# A nanobody against a Thiomicrospira thiol reductase

The surface covered by this nanobody (VHH) lay across helices, loops and a strand of the glutathione-dependent thiol reductase from Thiomicrospira. It mixed nonpolar side chains, notably leucines, with glutamines and several charged residues.

Target sequence: MILYGIANCDTVRKAKKLLEQAAHPFRFHDFRKEGLTPTMIQAWLAYADYSQLINKRSTTWKGLNESEQQAIESQDLERVCQHPTLIKRPLLDTGSKLLIGFNASEYQSL

Starting binder sequence: EVQLVESGGGVVQPGGSLRLSCAASGFTFHRIPMYWYRQAAGIERELIASILGSGYAKYVDSVKGRFTISRDNSENTMYLQMNSLRAEDTGLYYCASKRSRKEGGGYTAKEYWGQGTLVTVSS

This is the structural model for those sequences.
């Protein structure tokens, strides 16, 4: 399993705790330390729709001008990768499905 | 129901070109990633190109610079332009789509496949 997010995010800490408590082996990918690439986004799009990946409630999204927002909405993956905090957090790639955001019951049913 | 129908395969000499088409129906084409796979005799089916609804494309190394994937969202059709064809490009070419579904605790993909179109590269 690969858990994606940003280390200081509260929902990412909750997800890590549940995975550790259940002894699920996983690797953590920190977007700020290891980056975000178009290849990663394409891999997630095998499971989920593009709109499900983008956090439009984030301060990052609200800080973008209309031109930048339109580029993101038009799936400009290079632009998305310049702003990793646009990605909903956490993401858990289990190898068979993708969990988007934190829901304790979804993590507990793994 | 979801249907994917390939066309445009045939026999071509090395160095030649072919354009494959994949007509899609039964889903919202413009938001969905589309894929080309190929299968040579005795080998597992391999992904060779993918394209997002936006037109963002990705290729495996063996076809980069020779093949171009494209889509026409108004016609619900994906294309594969194959140039500089080689004998090793011979095989069945499949278009595919993966649609997300939320089932229980997450998002999964349901795969849809066409029947394939044969490309034969021989002198």
């Amino acid at each position: 399993m690969i858990l994606y997010g940003i280390a200081n995010c509260d929902t990412v800490r909750k997800a890590k705790k549940l995975l550790e408590q259940a002894a699920h082996p996983f690797r953590f990918h920190d977007f700020r330390k290891e980056g975000l690439t178009p290849t990663m986004i394409q891999a997630w799009l095998a499971y989920a729709d593009y709109s499900q990946l983008i956090n439009k409630r984030s301060t990052t999204w609200k800080g973008l001008n209309e031109s930048e927002q339109q580029a993101i909405e038009s799936q400009d993956l290079e632009r998305v990768c310049q702003h990793p905090t646009l990605i909903k957090r956490p993401l858990l790639d289990t190898g068979s499905k993708l969990l988007i955001g934190f829901n304790a019951s979804e993590y507990q049913s793994l | 129901e979801v249907q994917l129908v390939e066309s445009g395969g045939g026999v071509v000499q090395p160095g030649g070109s072919l354009r494959l088409s994949c007509a899609a129906s039964g889903f919202t084409f413009h938001r969905i990633p589309m894929y080309w796979y190929r299968q040579a005799a005795g080998i597992e089916r391999e992904l060779i190109a993918s394209i997002l609804g936006s037109g963002y494309a990705k290729y495996v190394d063996s076809v980069k610079g020779r093949f171009t994937i494209s889509r026409d969202n108004s016609e619900n059709t994906m294309y594969l332009q194959m140039n500089s064809l080689r004998a090793e490009d011979t095989g069945l070419y499949y278009c595919a789509s993966k649609r997300s579904r939320k089932e229980g605790g997450g998002y999964t993909a349901k795969e849809y496949w066409g029947q394939g179109t044969l490309v034969t590269v021989s002198s």

All structures and outcomes described here were computed, so they remain plausible predictions that no experiment has checked. Residues are numbered sequentially along each chain, without an antibody numbering scheme. Each design was made from, and compared with, the best sequence so far, called the reference. The first reference was the starting binder, which could not be placed reliably on the target.

## The CDR2 and CDR3 loops

Design 1 combined the binder edits S50->Q in CDR2 and S100->V in CDR3, and was predicted to be harmful. Small hydroxyl side chains gave way to a longer amide and a branched hydrocarbon, but there was no dependable binding geometry in which to interpret them.

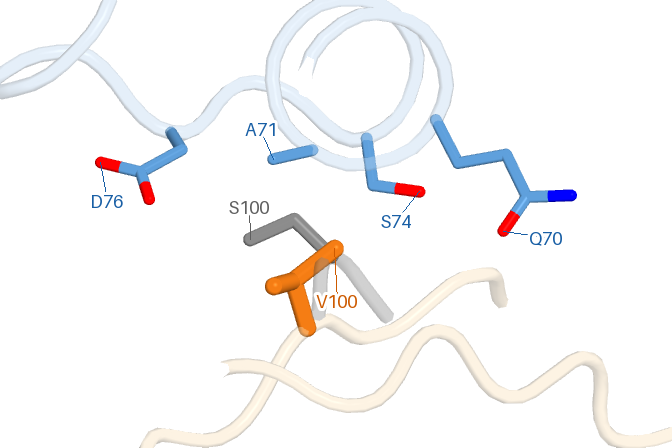
The S100->V edit near target Q70, A71, S74 and D76, with the old binder laid onto the new pose, the old side chain gray, the new one orange and target residues blue. Throughout, dashed lines are the polar contacts of just the one model drawn; only those that persist from model to model count as bonds in the text.

In design 2, G104->P and G106->H were also predicted to be harmful. Replacing glycine, especially with proline, restricts a loop's shapes, although the binder's uncertain placement left the cause open.

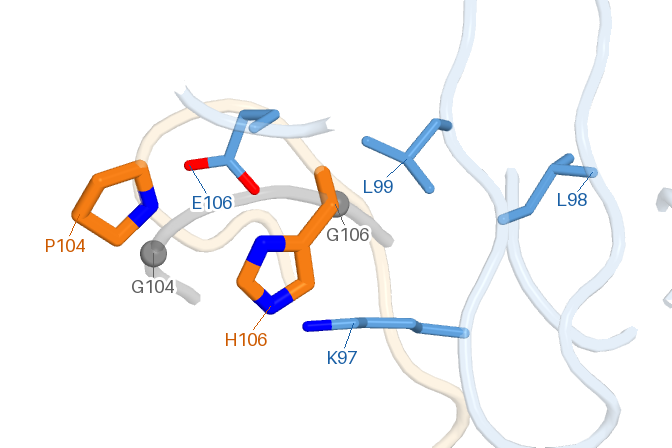
Binder edits G104->P and G106->H beside target K97, L98, L99 and E106.

Design 3 paired L52->G with Y56->F, and the predicted effect was harmful. CDR2 lost a nonpolar side chain and a hydroxyl group, and still no credible complex emerged.

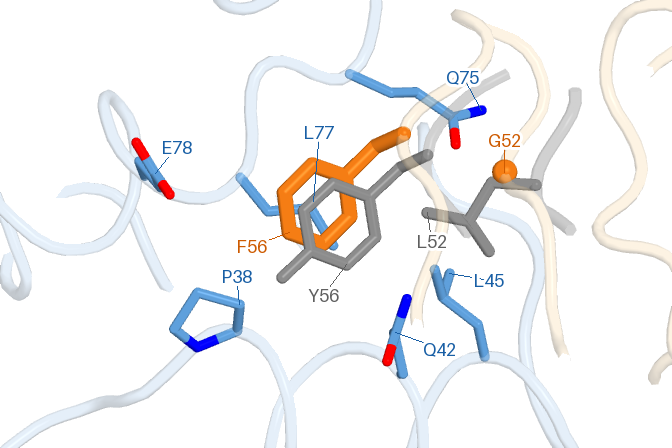
Binder edits L52->G and Y56->F with target P38, Q42, L45, Q75, L77 and E78.

Y56->Q and G104->A, in design 4, were computed to be harmful. An aromatic ring became a flexible amide and a glycine gained a methyl group, with no trustworthy contacts to explain the result.

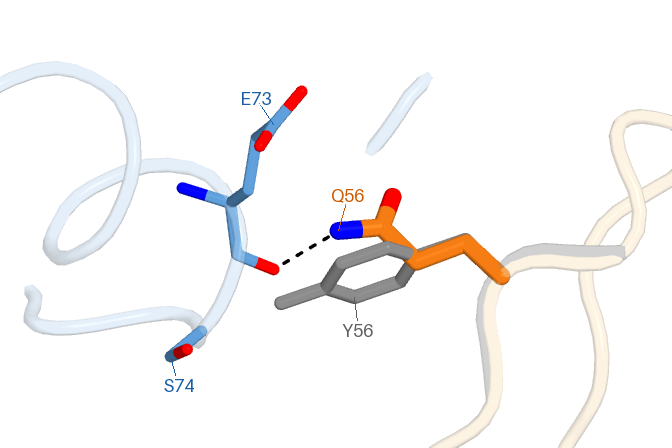
The Y56->Q edit near target E73 and S74, with the old binder laid onto the new pose.

Design 5 introduced S54->F and R101->I, a pair predicted to be harmful. Making both loops more hydrophobic did not settle where the binder sat.

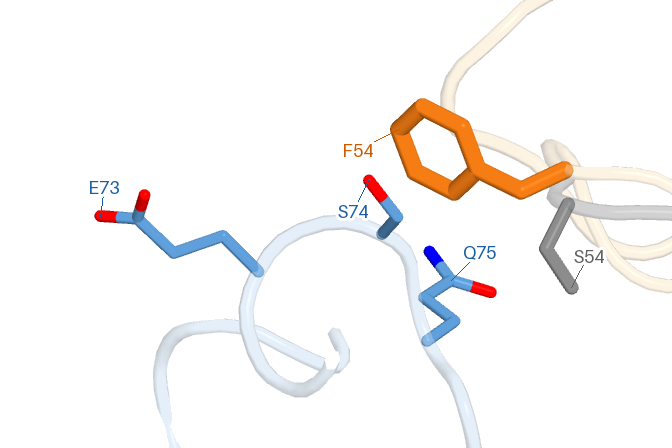
The S54->F edit beside target E73, S74 and Q75.

For design 6, with K98->F and K102->R in CDR3, the prediction was again harmful. One positive charge was removed and another retained, while the binding mode stayed unresolved. The starting binder remained the reference.

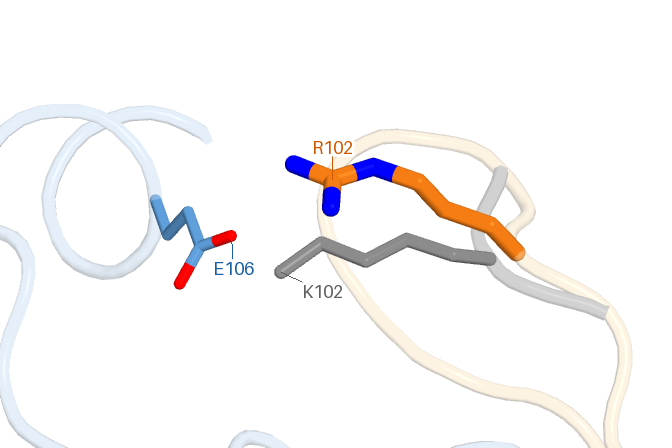
The K102->R edit near target E106.

## The target's Q75 loop, P38 helix and strand

Design 7 made G53->T and S54->K in CDR2 and was predicted to be helpful. The binder now had a defined position. Its T53 hydrogen-bonded to target Q75 through both backbone and side chain, while its K54 lay against target S74 and Q75. A threonine hydroxyl is a natural partner for glutamine, and lysine's long stem can cover neighboring surface, so either edit may have contributed. Both were carried into the new reference.

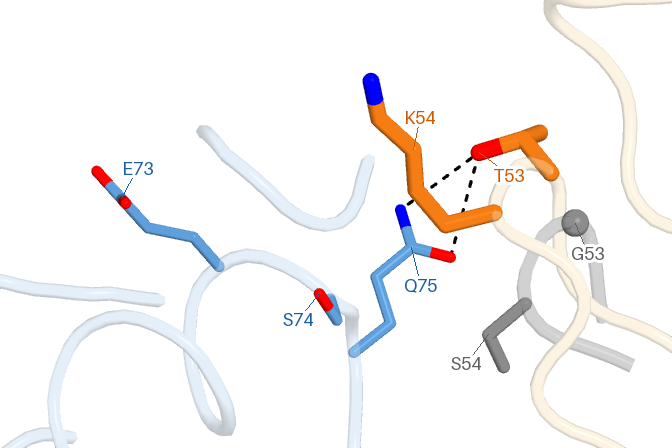
Binder edits G53->T and S54->K beside target E73, S74 and Q75.

K58->L in CDR2 and G106->I in CDR3 gave design 8, and were predicted to be very helpful. Binder K58 had rested against target P38 and Q42, and leucine kept the P38 contact. Binder G106 had only grazed target K97, L98 and L99, whereas isoleucine packed against target K97, L99 and E106.

Nearby, the backbone of binder G105 gained hydrogen bonds to the target's I100 backbone and to its E106. Binder Y107 came against target L98, although binder A109 left target A46. Isoleucine may have seated CDR3 along the strand, but its effect could not be separated from leucine's. This design became the reference.

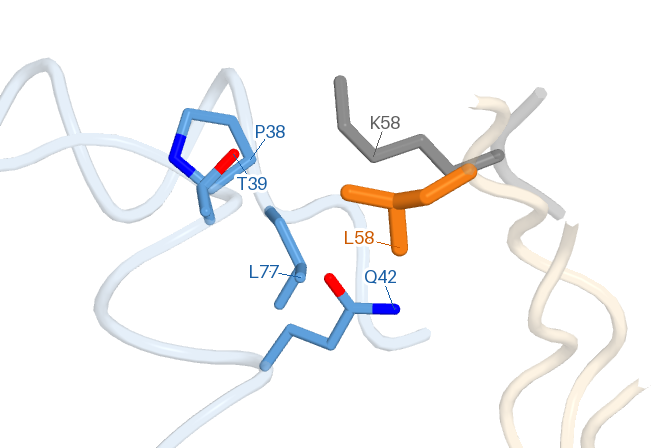
The K58->L edit with target P38, T39, Q42 and L77.

Design 9, carrying L58->M and E103->D, was predicted to be very harmful. In the reference, binder L58 touched target P38 and binder E103 only brushed target E106. Both edits were chemically conservative, yet the complex could no longer be modelled reliably, a loss these modest contacts did not explain.

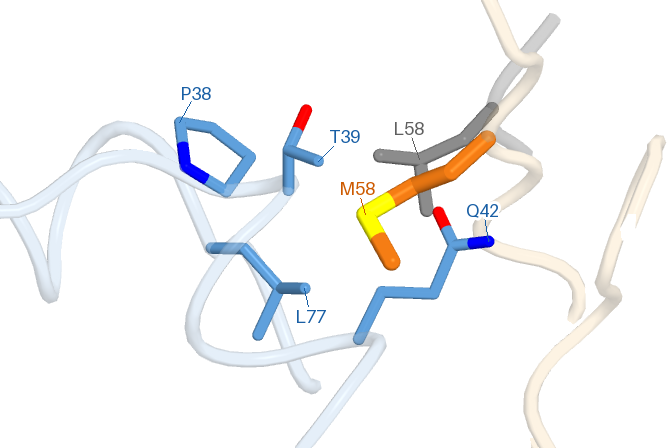
The L58->M edit with target P38, T39, Q42 and L77.

In design 10, the CDR3 edits K98->F and G105->N were predicted to be helpful. Binder F98 packed against target A46 as lysine had, perhaps offering its methyl group a better nonpolar partner. Binder N105 preserved glycine's backbone bonds to target I100 and E106, and added packing and a side-chain hydrogen bond to that glutamate. An amide can donate such a bond to a carboxylate, which plausibly contributed. K98->F had also appeared in the unfavorable design 6, but never alone, so its own effect remained unknown. Both edits entered the reference.

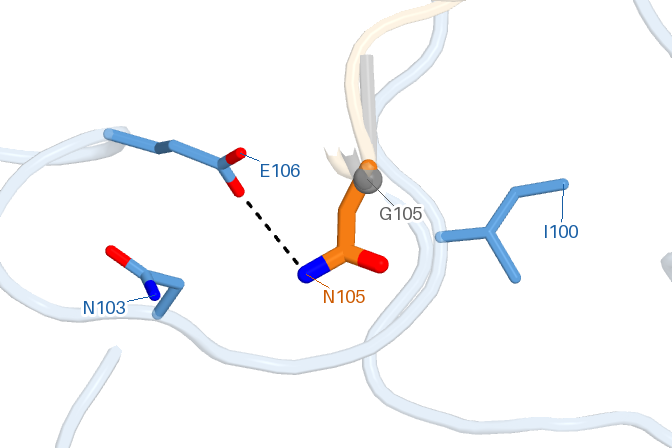
The G105->N edit beside target I100, N103 and E106.

## Contacts around target Y47 and Q75

Design 11 combined T53->N with Y107->G, to a very harmful predicted effect. Binder Y107 had packed among target Y47, A48, Q52, L98 and I100, bridging helix and strand. Glycine retained only the backbone pairing with target L98. Binder N53 still hydrogen-bonded to target Q75 but lacked threonine's backbone bond. Binder S100 traded its hydrogen bond to target Y47 for packing on Y47 and A48, and binder Y35 reached target Q42. Losing the broad aromatic contact was probably costly, though the edits were not separated.

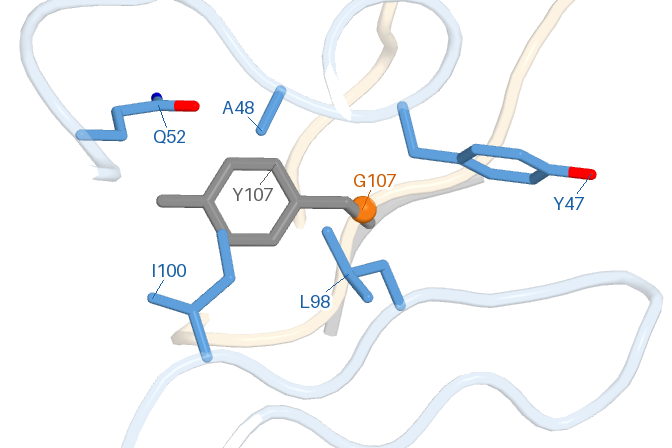
The Y107->G edit among target Y47, A48, Q52, L98 and I100.

S100->T and E103->Q made up design 12 and were predicted to be harmful. Binder S100 had hydrogen-bonded to the backbone of target Y47, whereas threonine merely rested against that residue. Its extra methyl group may have turned the hydroxyl away. Binder position 103 stayed in marginal contact with target E106, although an effect of the lost charge could not be excluded.

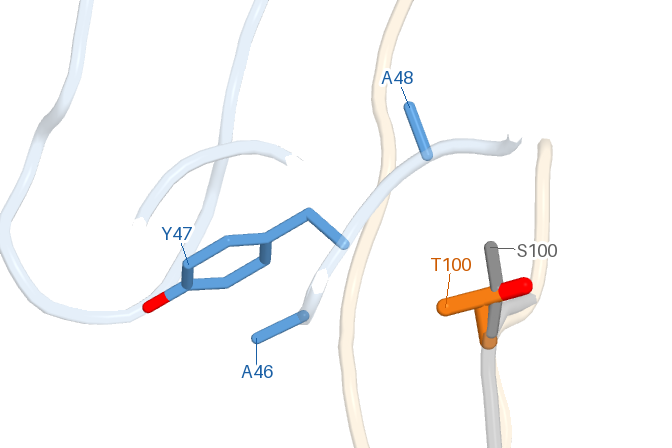
The S100->T edit beside target A46, Y47 and A48.

## The patch around target L77

Design 13 contained Y56->L and F98->Y, which were computed to be very harmful. Binder Y56 had spread over target Q75, D76 and L77 and hydrogen-bonded to the E78 backbone. Leucine, shorter and without a hydroxyl, reached only target L77. The binder also lost packing from S50 to target Q42 and from L58 to target P38, along with its K54 bond to the target's E73 backbone. Binder Y98 still met target A46, so the contacts suggested, without proving, that the damage lay in CDR2.

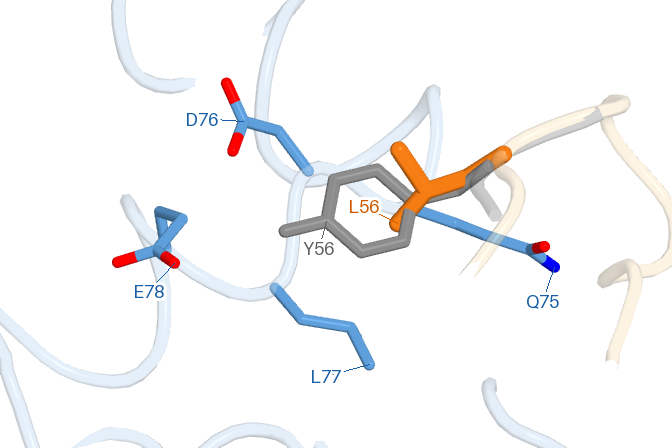
The Y56->L edit with target Q75, D76, L77 and E78.

With S50->G and L58->N, design 14 was predicted to be very harmful. Binder S50 had both packed against and hydrogen-bonded to target Q42, while glycine offered only a backbone bond. In the current reference, binder L58 spanned target P38, Q42 and L77, but asparagine touched Q42 alone. A polar amide was probably a poor match for proline and leucine.

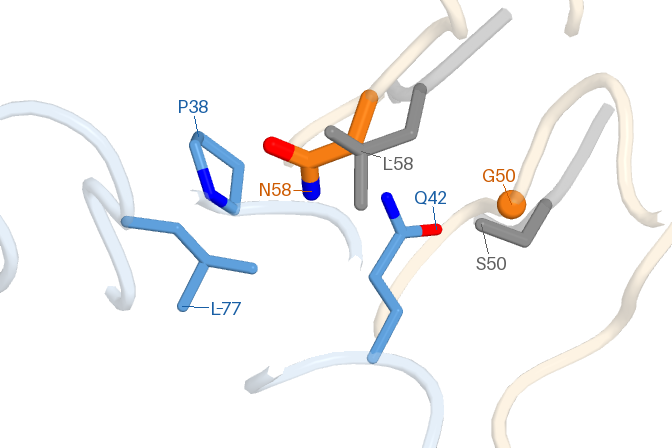
Binder edits S50->G and L58->N with target P38, Q42 and L77.

Design 15 joined L52->V to L58->N, and the predicted effect was likewise very harmful. Binder L52 had contacted target L45, Q75 and L77, of which the shorter valine kept only Q75. Binder N58 touched target P38 and Q42 but again missed L77. The backbones of binder T53 and K54 also lost their bonds to target Q75. New contacts, from binder Y35 to the target's Q42 backbone and from binder Y56 to target E78, apparently did not compensate.

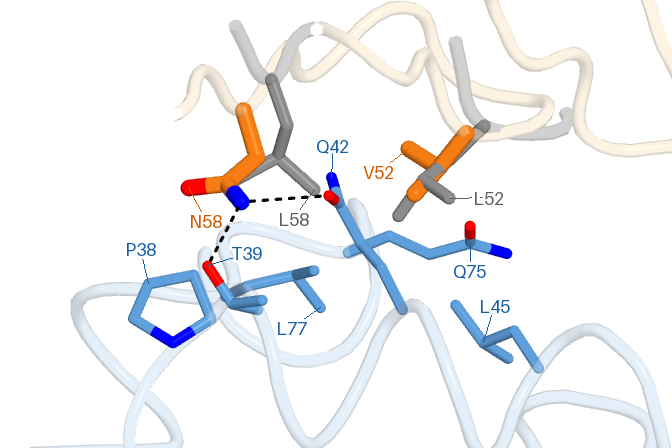
Binder edits L52->V and L58->N with target P38, Q42, L45, Q75 and L77.

L52->Q and T53->N, in design 16, were predicted to be very harmful. The binder's new glutamine only skimmed target L45, Q75 and L77, where leucine had packed. Binder N53 kept a side-chain bond to target Q75, but the backbone bonds from binder positions 53 and 54 disappeared. Together with design 15, this suggested that binder position 52 needed both reach and nonpolar character.

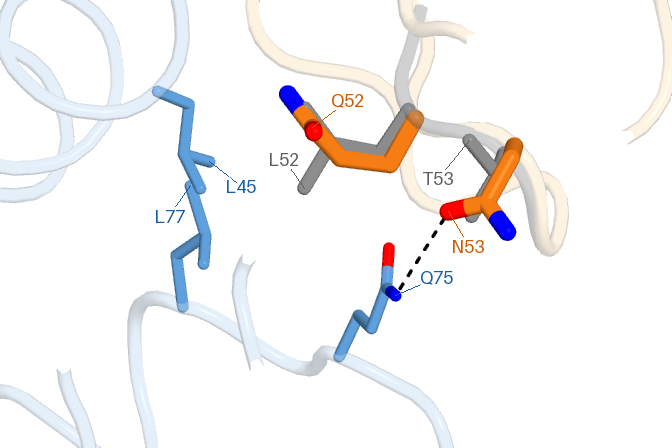
Binder edits L52->Q and T53->N beside target L45, Q75 and L77.

## CDR3 beside target E106

Design 17 made G104->Q and N105->D and was predicted to be very harmful. Binder G104 had scarcely met target E106, while binder N105 had bonded to target I100 and E106. After the edits, no reliable placement remained. Aspartate may have repelled the target glutamate while removing a hydrogen-bond donor, or the loop may have needed glycine's flexibility.

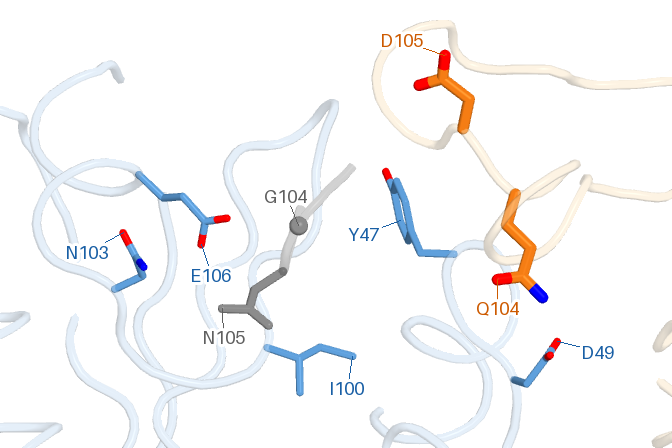
Binder edits G104->Q and N105->D near target Y47, D49, I100, N103 and E106, with the variant laid onto the earlier design's pose.

## The whole interface

Design 10 was the best overall, carrying G53->T, S54->K, K58->L, K98->F, G105->N and G106->I. It was predicted to be far better than the starting binder, and its interface was modelled with confidence.

Final binder sequence: EVQLVESGGGVVQPGGSLRLSCAASGFTFHRIPMYWYRQAAGIERELIASILTKGYALYVDSVKGRFTISRDNSENTMYLQMNSLRAEDTGLYYCASFRSRKEGNIYTAKEYWGQGTLVTVSS

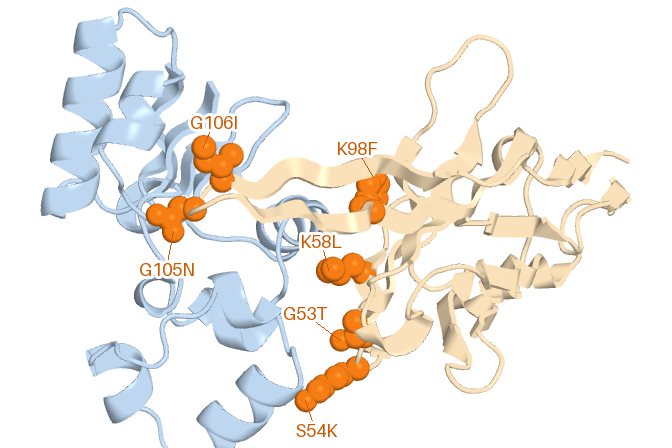
The final complex, with the target pale blue, the binder pale orange and side chains that differ from the start as orange spheres.

Because edits came in pairs, preferences at single positions remained inferences. In the binder's CDR2, the predictions favored leucines at 52 and 58 against the target's nonpolar P38, L45 and L77. Around them, they favored binder S50 for bonding to target Q42, binder T53 and K54 at target Q75, and binder Y56 for both its ring and its hydroxyl.

In CDR3, they favored binder F98 against target A46, a small hydroxyl at binder position 100 for the target's Y47 backbone, and a neutral amide at binder position 105 facing target E106. Nonpolar binder I106 and aromatic Y107 completed the packing along the strand. The predictions argued against shorter or polar replacements for the CDR2 leucines, removal of the ring from binder Y56 or Y107, replacement of binder G104, and a negative charge at binder position 105.